Client: The target is protein GrpE from a Micrarchaeota archaeon.

Target sequence: MLEEASPEKVKELEDKLLRLAAEFDNYKKRAARENDILRAKAAGDTLRKILPIVDDFEIAISHMDVTKDGEFKHGIELIYAKLLDFLKREGVEEMKALGEKFDPYRHDAIRYEKGEEGKIREVIQKGYLFRGDVLRHAKVVVGKEEEK

Starting minibinder: DEELQKLIDKLEEWIERFEKFKSEFEEDFDYDSDDPYNPPPPILKFFEALIDKLKKLLKKLKEAQ

This is the structural model for those sequences.
């Protein structure tokens, strides 16, 4: 008699299986999303380490003489462009700091100069955002009005 | 000349740094190109392509010496 299942018992077990299947599917979706978040954070950490090399590319290009090093300058410029394009595709964006108001959550003021109070006068080192978050503060010169 | 050698040294430095970034990233993450939920990160392909382009430019510079 223990082998016989009532229609109500069968229905109960079927409902439990459906709920368990739904819960497992939701777990898989959550696990996949959490994995994507972790991979994005690791990518952000690696992208931060690349930024000093981006700075070096810009310095190297600015010191190259097109009349003497034109072919090699062009080659480096193409590689630099691909590097910037990749960063953009990954969600890394350069801060628009020049002429903006100083914000200590985005910028590091390294010195002050005569100028409009609290306005960024010069960008010494570029800052970057990664998917809306600050990846690296911009290093800037901030305006300060003269005291009378 | 001296300027050419400085550029060669810089390219060698950049290649080494990108190779290190690639190696460190590979050690930190397990992926499977056949797994739709854990595909290879695009950054690894980018590092490979970037390193290849830098090495090709370096070769041309050394040939110009």
């Amino acid at each position: 008699m223990l082998e016989e299942a009532s229609p109500e018992k069968v229905k109960e077990l079927e409902d439990k299986l459906l709920r368990l299947a739904a819960e497992f599917d939701n777990y898989k979706k959550r696990a996949a999303r959490e994995n994507d978040i972790l991979r994005a954070k690791a990518a952000g950490d690696t992208l931060r380490k690349i930024l000093p090399i981006v700075d070096d590319f810009e310095i190297a290009i600015s010191h190259m003489d097109v009349t003497k090093d034109g072919e090699f300058k062009h080659g480096i410029e193409l590689i630099y462009a691909k590097l910037l394009d990749f960063l953009k595709r990954e969600g890394v964006e350069e801060m628009k700091a020049l002429g903006e108001k100083f914000d200590p959550y985005r910028h590091d003021a390294i010195r002050y100069e005569k100028g409009e109070e609290g306005k960024i006068r010069e960008v010494i080192q570029k800052g970057y955002l990664f998917r809306g978050d600050v990846l690296r503060h911009a290093k800037v010169v901030v305006g300060k009005e003269e005291e009378k | 000349d001296e300027e050419l050698q400085k550029l060669i040294d810089k390219l060698e430095e950049w290649i080494e740094r990108f190779e290190k970034f690639k190696s460190e990233f590979e050690e930190d993450f397990d992926y499977d190109s056949d797994d739709p939920y854990n595909p290879p990160p695009p950054i690894l392909k980018f590092f490979e392509a970037l390193i290849d382009k830098l090495k090709k430019l370096l070769k041309k510079l050394k040939e110009a010496q």

Consultant: Every structure, and every gain, loss or lack of change in affinity, is computed rather than measured.

Client: What does Lys10Phe do in the binder's first helix?

Consultant: Predicted affinity decreases sharply. Lys10 only grazes the target's Asp56, yet the mutant has no reliable bound position. Losing a positive charge near that acid may matter, but so light a contact hardly explains the drop.

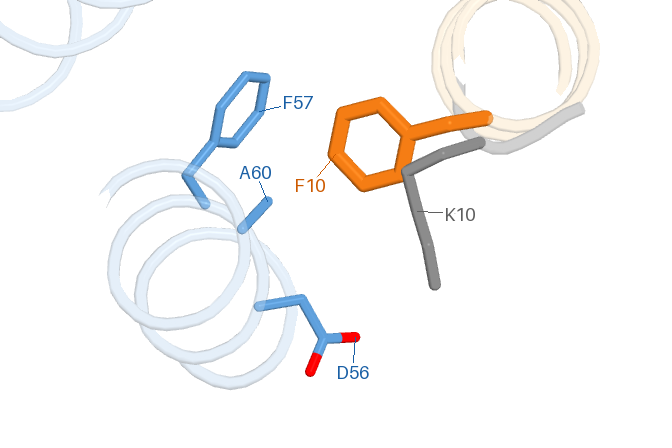
Lys10Phe near target Asp56, Phe57 and Ala60, with the old side chain gray, the new one orange and target residues blue. Each close-up shows one of several predicted models, with close polar atoms joined by dashes; the discussion ignores those that don't recur across predictions.

Client: And Leu50Gln with Leu61Tyr, in the second helix?

Consultant: This mutant is expected to be a much weaker binder. In the parent, Leu50 brushes the target's Ile79 and Leu61 rests against its Phe72. Afterward, no dependable complex emerges. Added polarity may suit these greasy neighbors poorly, though neither substitution can be blamed alone.

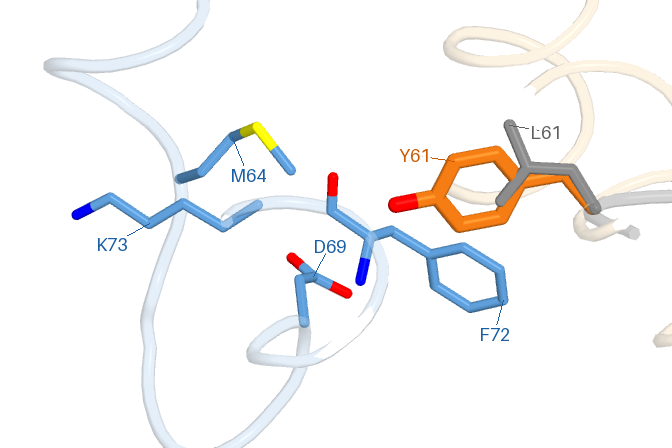
Leu61Tyr, overlaid on the parent's pose, near target Met64, Asp69, Phe72 and Lys73.

Client: What about Ile43Phe, early in that helix?

Consultant: There is a large decrease in predicted affinity. Ile43 nestles among the target's Thr46, Leu47 and Phe86, whereas the mutant cannot be placed with confidence. Phenylalanine is also hydrophobic, so its bulk and flat shape are the likely problem.

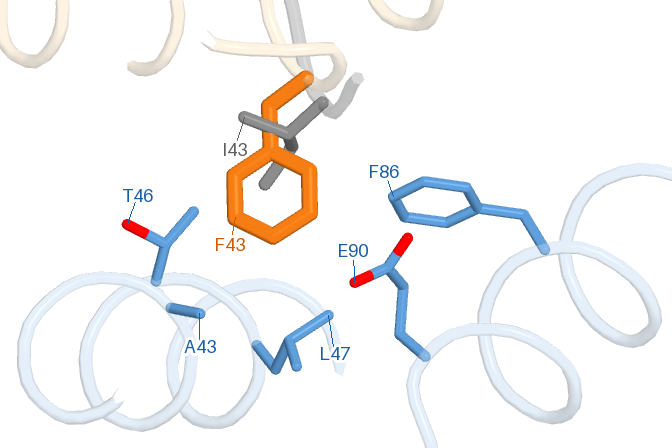
Ile43Phe beside target Thr46, Leu47 and Phe86.

Client: How does Pro40Leu fare in the binder's loop?

Consultant: Predicted affinity falls steeply. Pro40 scarcely meets the target's Arg39, but without it the binding arrangement becomes uncertain. Proline restricts the backbone, so it may hold neighboring loop residues in place.

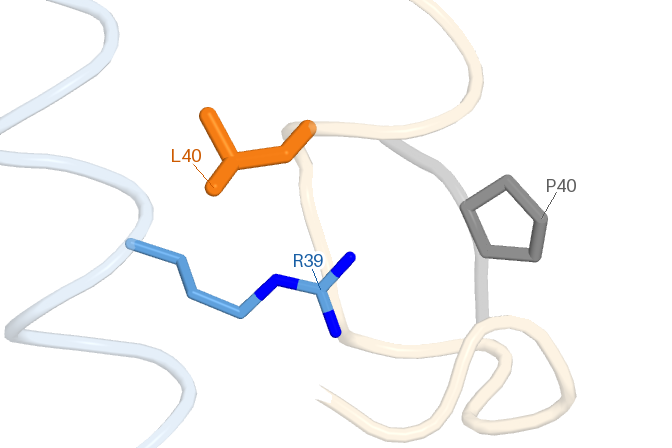
Pro40Leu, overlaid on the parent's pose, beside target Arg39.

Client: What follows from Phe25Asp in the first helix?

Consultant: A much weaker binder is expected. Phe25 lies against the target's Ala42 and Thr46, while aspartate offers a hydrogen bond to Thr46 instead. Binder Phe29 also loses target Arg39, although binder Phe46 gains target Lys82. The hydrogen bond probably cannot repay the lost nonpolar packing and the cost of partly burying a charge.

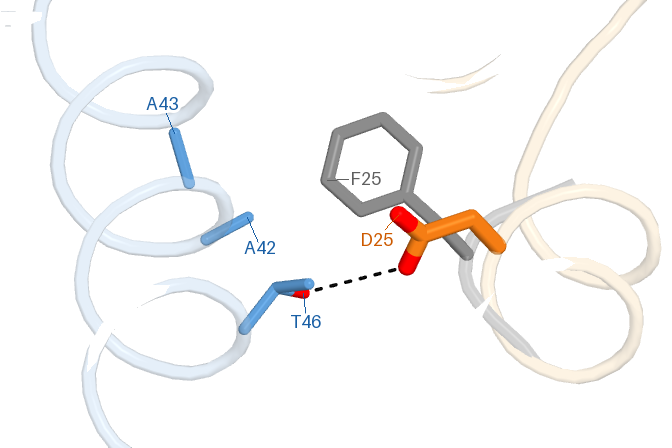
Phe25Asp beside target Ala42, Ala43 and Thr46.

Client: And Lys60His, late in the second helix?

Consultant: Predicted affinity decreases greatly. Both side chains merely skim the target's Phe72, so the contacts do not explain this result.

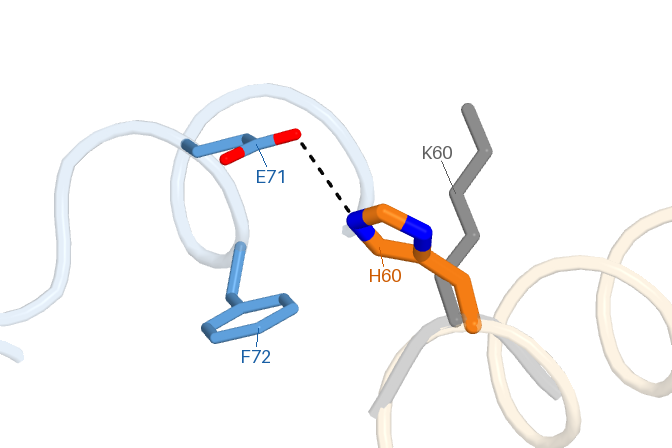
Lys60His near target Glu71 and Phe72.

Client: What does Phe47Val do in the same helix?

Consultant: It is expected to make a far weaker binder. Phe47 presses against the target's Thr46 and Ile50, and the mutant lacks a convincing bound position. Valine is probably too short to fill that space.

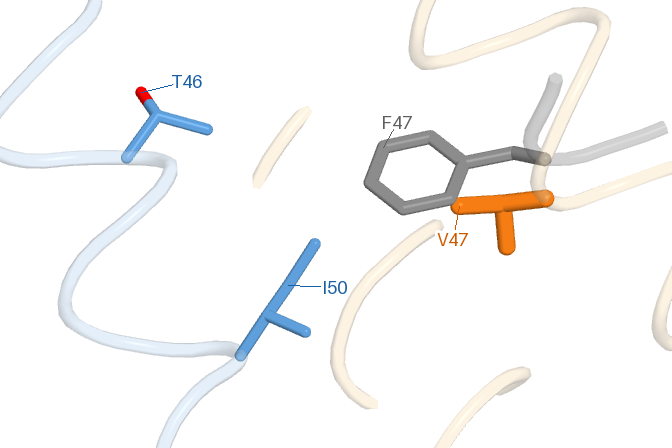
Phe47Val beside target Thr46 and Ile50.

Client: What about Trp14Tyr in the first helix?

Consultant: Predicted affinity drops far below the parent's. Trp14 spans the target's Ile53, Asp56, Phe57 and Ala60; with tyrosine, placement is unreliable. An aromatic ring alone seems insufficient where tryptophan's broader double ring fits.

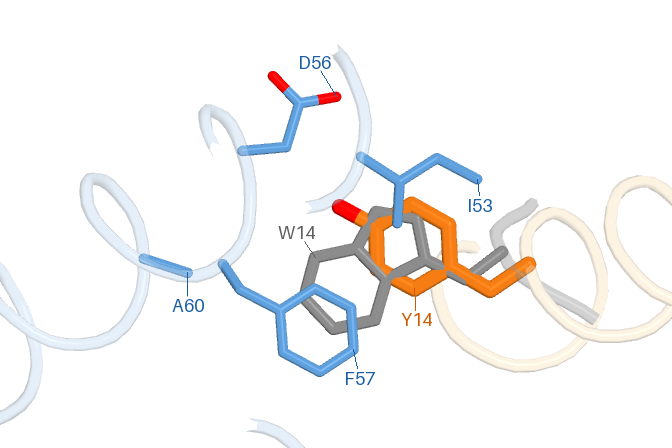
Trp14Tyr among target Ile53, Asp56, Phe57 and Ala60.

Client: And Phe29Met in the loop, with Phe46Leu in the second helix?

Consultant: The pair greatly decreases predicted affinity. Phe29 contacts the target's Arg39 and Ala42, and Phe46 its Leu83 and Phe86. The mutant yields no trustworthy complex. Both replacements remain hydrophobic, suggesting that ring shape matters at one or both positions.

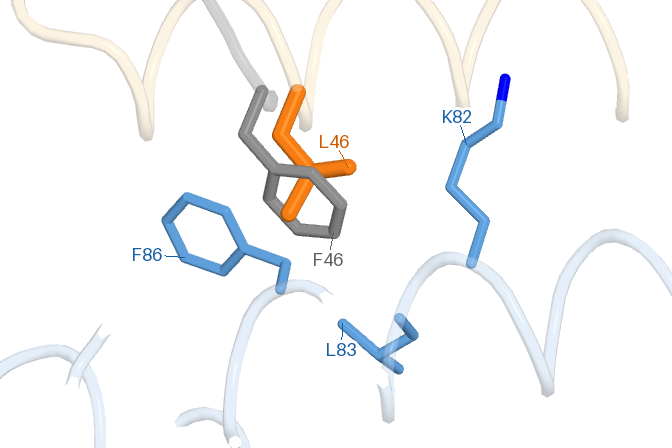
Phe46Leu beside target Lys82, Leu83 and Phe86.

Client: How about Pro39Glu with Pro40Trp in the binder's loop?

Consultant: This mutant is expected to bind much more weakly. Binder Pro39 leans on target Arg39 and hydrogen-bonds to it through the backbone, while Pro40 only brushes it. Glutamate could in principle pair with arginine, but no clear binding arrangement remains. Removing both prolines may loosen the loop.

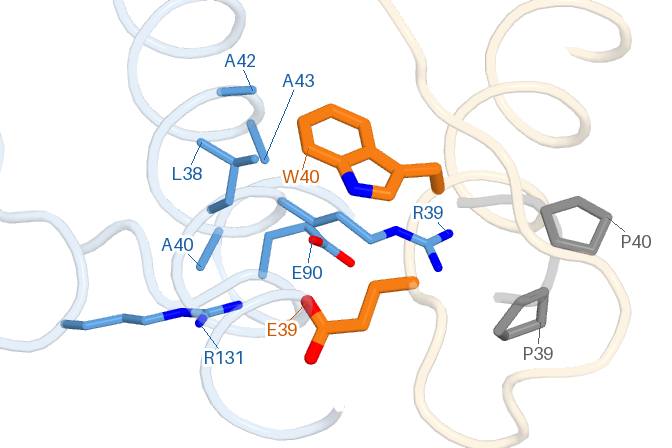
Pro39Glu and Pro40Trp, overlaid on the parent's pose, near target Leu38, Arg39, Ala42 and Glu90.

Client: What does Arg17Asn do in the first helix?

Consultant: Predicted affinity increases, and this mutant becomes the parent. Arg17 contacts the target's Ile53 and forms a salt bridge with its Asp56. Asparagine keeps only the Ile53 contact, but binder Lys10 now lies against Asp56 and takes over the salt bridge, while binder Trp14 hydrogen-bonds to the same acid. The shorter side chain may leave room for these partners.

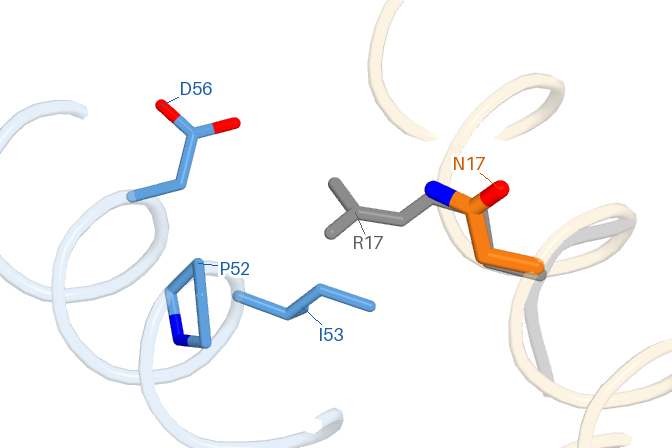
Arg17Asn beside target Pro52, Ile53 and Asp56.

Client: On that parent, what about Glu3Arg with Lys10Phe, both in the first helix?

Consultant: A far weaker binder is expected. Glu3 has no lasting target contact, whereas Arg3 forms a salt bridge with target Asp69. However, Phe10 gives up lysine's hold on target Asp56 and finds no steady partner. Binder Trp14 loses its hydrogen bond and binder Leu7 loses target Ile76, though binder Phe29 gains target Leu38. Disruption around Asp56 plausibly outweighs the gains, consistent with Lys10Phe alone earlier.

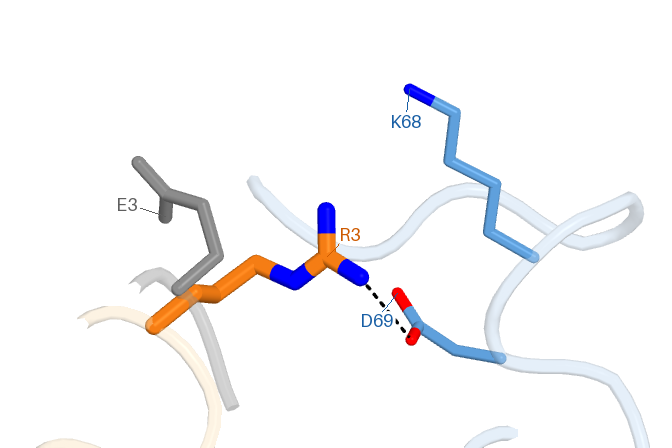
Glu3Arg near target Lys68 and Asp69.

Client: And Lys10Phe with Trp14Arg, a helical turn apart?

Consultant: Predicted affinity decreases. Here Phe10 covers the target's Asp56, Phe57 and Ala60, while Arg14 supplies the salt bridge to Asp56 and touches Phe57. Binder Leu7 and Leu57 gain target Met64 and Gly75, respectively. Ring and charge roughly trade jobs, but position 14 no longer reaches target Ile53, which may contribute to the shortfall.

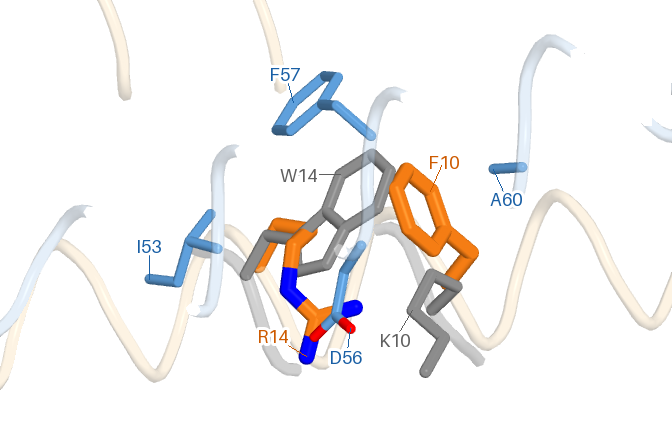
Trp14Arg and Lys10Phe beside target Ile53, Asp56, Phe57 and Ala60.

Client: What does Trp14Arg do alone?

Consultant: It sharply decreases predicted affinity. Without tryptophan's broad packing and hydrogen bond to target Asp56, the binder has no credible placement. The milder loss in the previous mutant suggests that Phe10 partly replaces the missing ring.

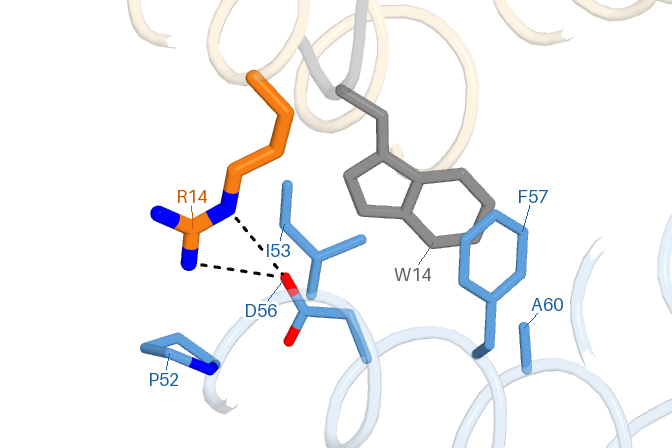
Trp14Arg near target Ile53, Asp56, Phe57 and Ala60.

Client: And Trp14Arg with Ile43Phe, one in each helix?

Consultant: This is expected to be a much weaker binder than the parent. The original residues engage separate target patches, around Ile53 and Leu47, and the mutant's position is unresolved. Each substitution is also unfavorable alone, and neither appears to rescue the other.

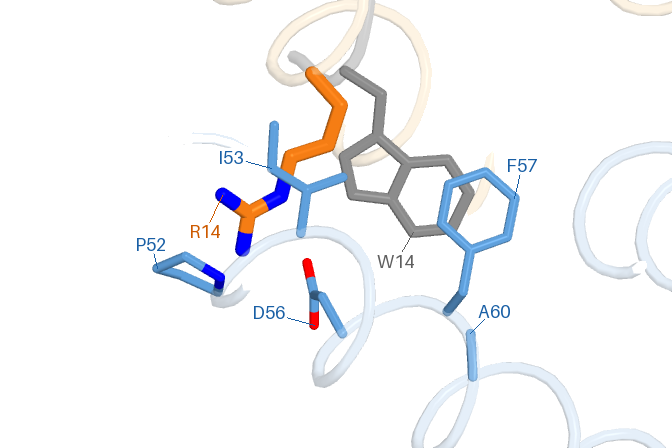
Trp14Arg, overlaid on the parent's pose, near target Ile53, Asp56, Phe57 and Ala60.

Client: What about Ala49Met with Leu61Ala in the second helix?

Consultant: This mutant is expected to be a stronger binder, and both substitutions are kept. Ala49 has no steady partner, whereas the longer methionine reaches target Lys82, presumably along its nonpolar stem. Ala61 retains leucine's contact with target Phe72. Binder Leu4 and Leu7 now meet that ring too, and binder Trp14 replaces Leu7 against target Ile76. The smaller alanine may let the helices settle differently, but neither substitution can be credited separately.

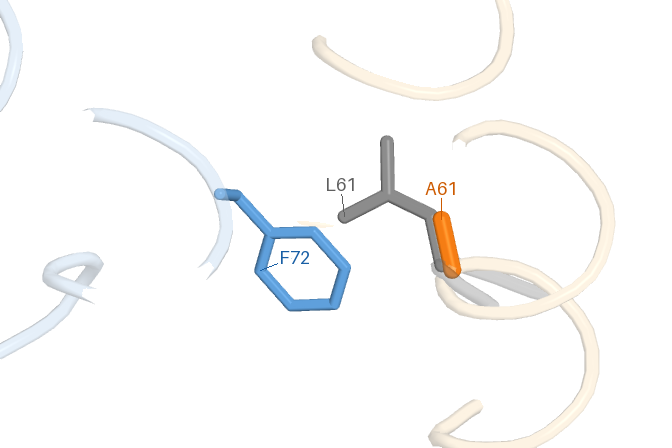
Leu61Ala beside target Phe72.

Client: Which design is best overall?

Consultant: The one carrying Arg17Asn, Ala49Met and Leu61Ala, whose predicted affinity is far above the starting design's.

Its sequence: DEELQKLIDKLEEWIENFEKFKSEFEEDFDYDSDDPYNPPPPILKFFEMLIDKLKKLLKKAKEAQ

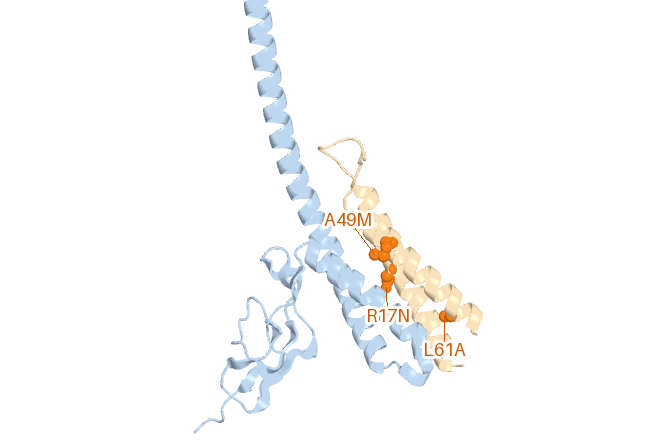
The final complex, with the target pale blue, the binder pale orange and the Arg17Asn, Ala49Met and Leu61Ala side chains as orange spheres.

Client: What does this target want from a binder?

Consultant: The predictions favor a closely fitted hydrophobic face along the target's helices. On the binder's first helix, that means tryptophan at 14 over target Ile53 and Phe57, phenylalanines at 18 and 21 against target Ile50 and Ile53, and another at 25 by target Ala42. On the second, it means isoleucine at 43, phenylalanines at 46 and 47, and leucines at 50, 54 and 57, with methionine at 49 and a small alanine at 61 favored together.

The target's Asp56 appears best served by binder Lys10 and Trp14, with a short, neutral asparagine at 17. The binder's loop does best keeping Phe29 and its prolines around target Arg39.

The predictions argue against shrinking the central aromatics, putting a ring at 43 or an acid at 25, and assuming that lightly contacting binder residues such as Pro40 and Lys60 are free to change.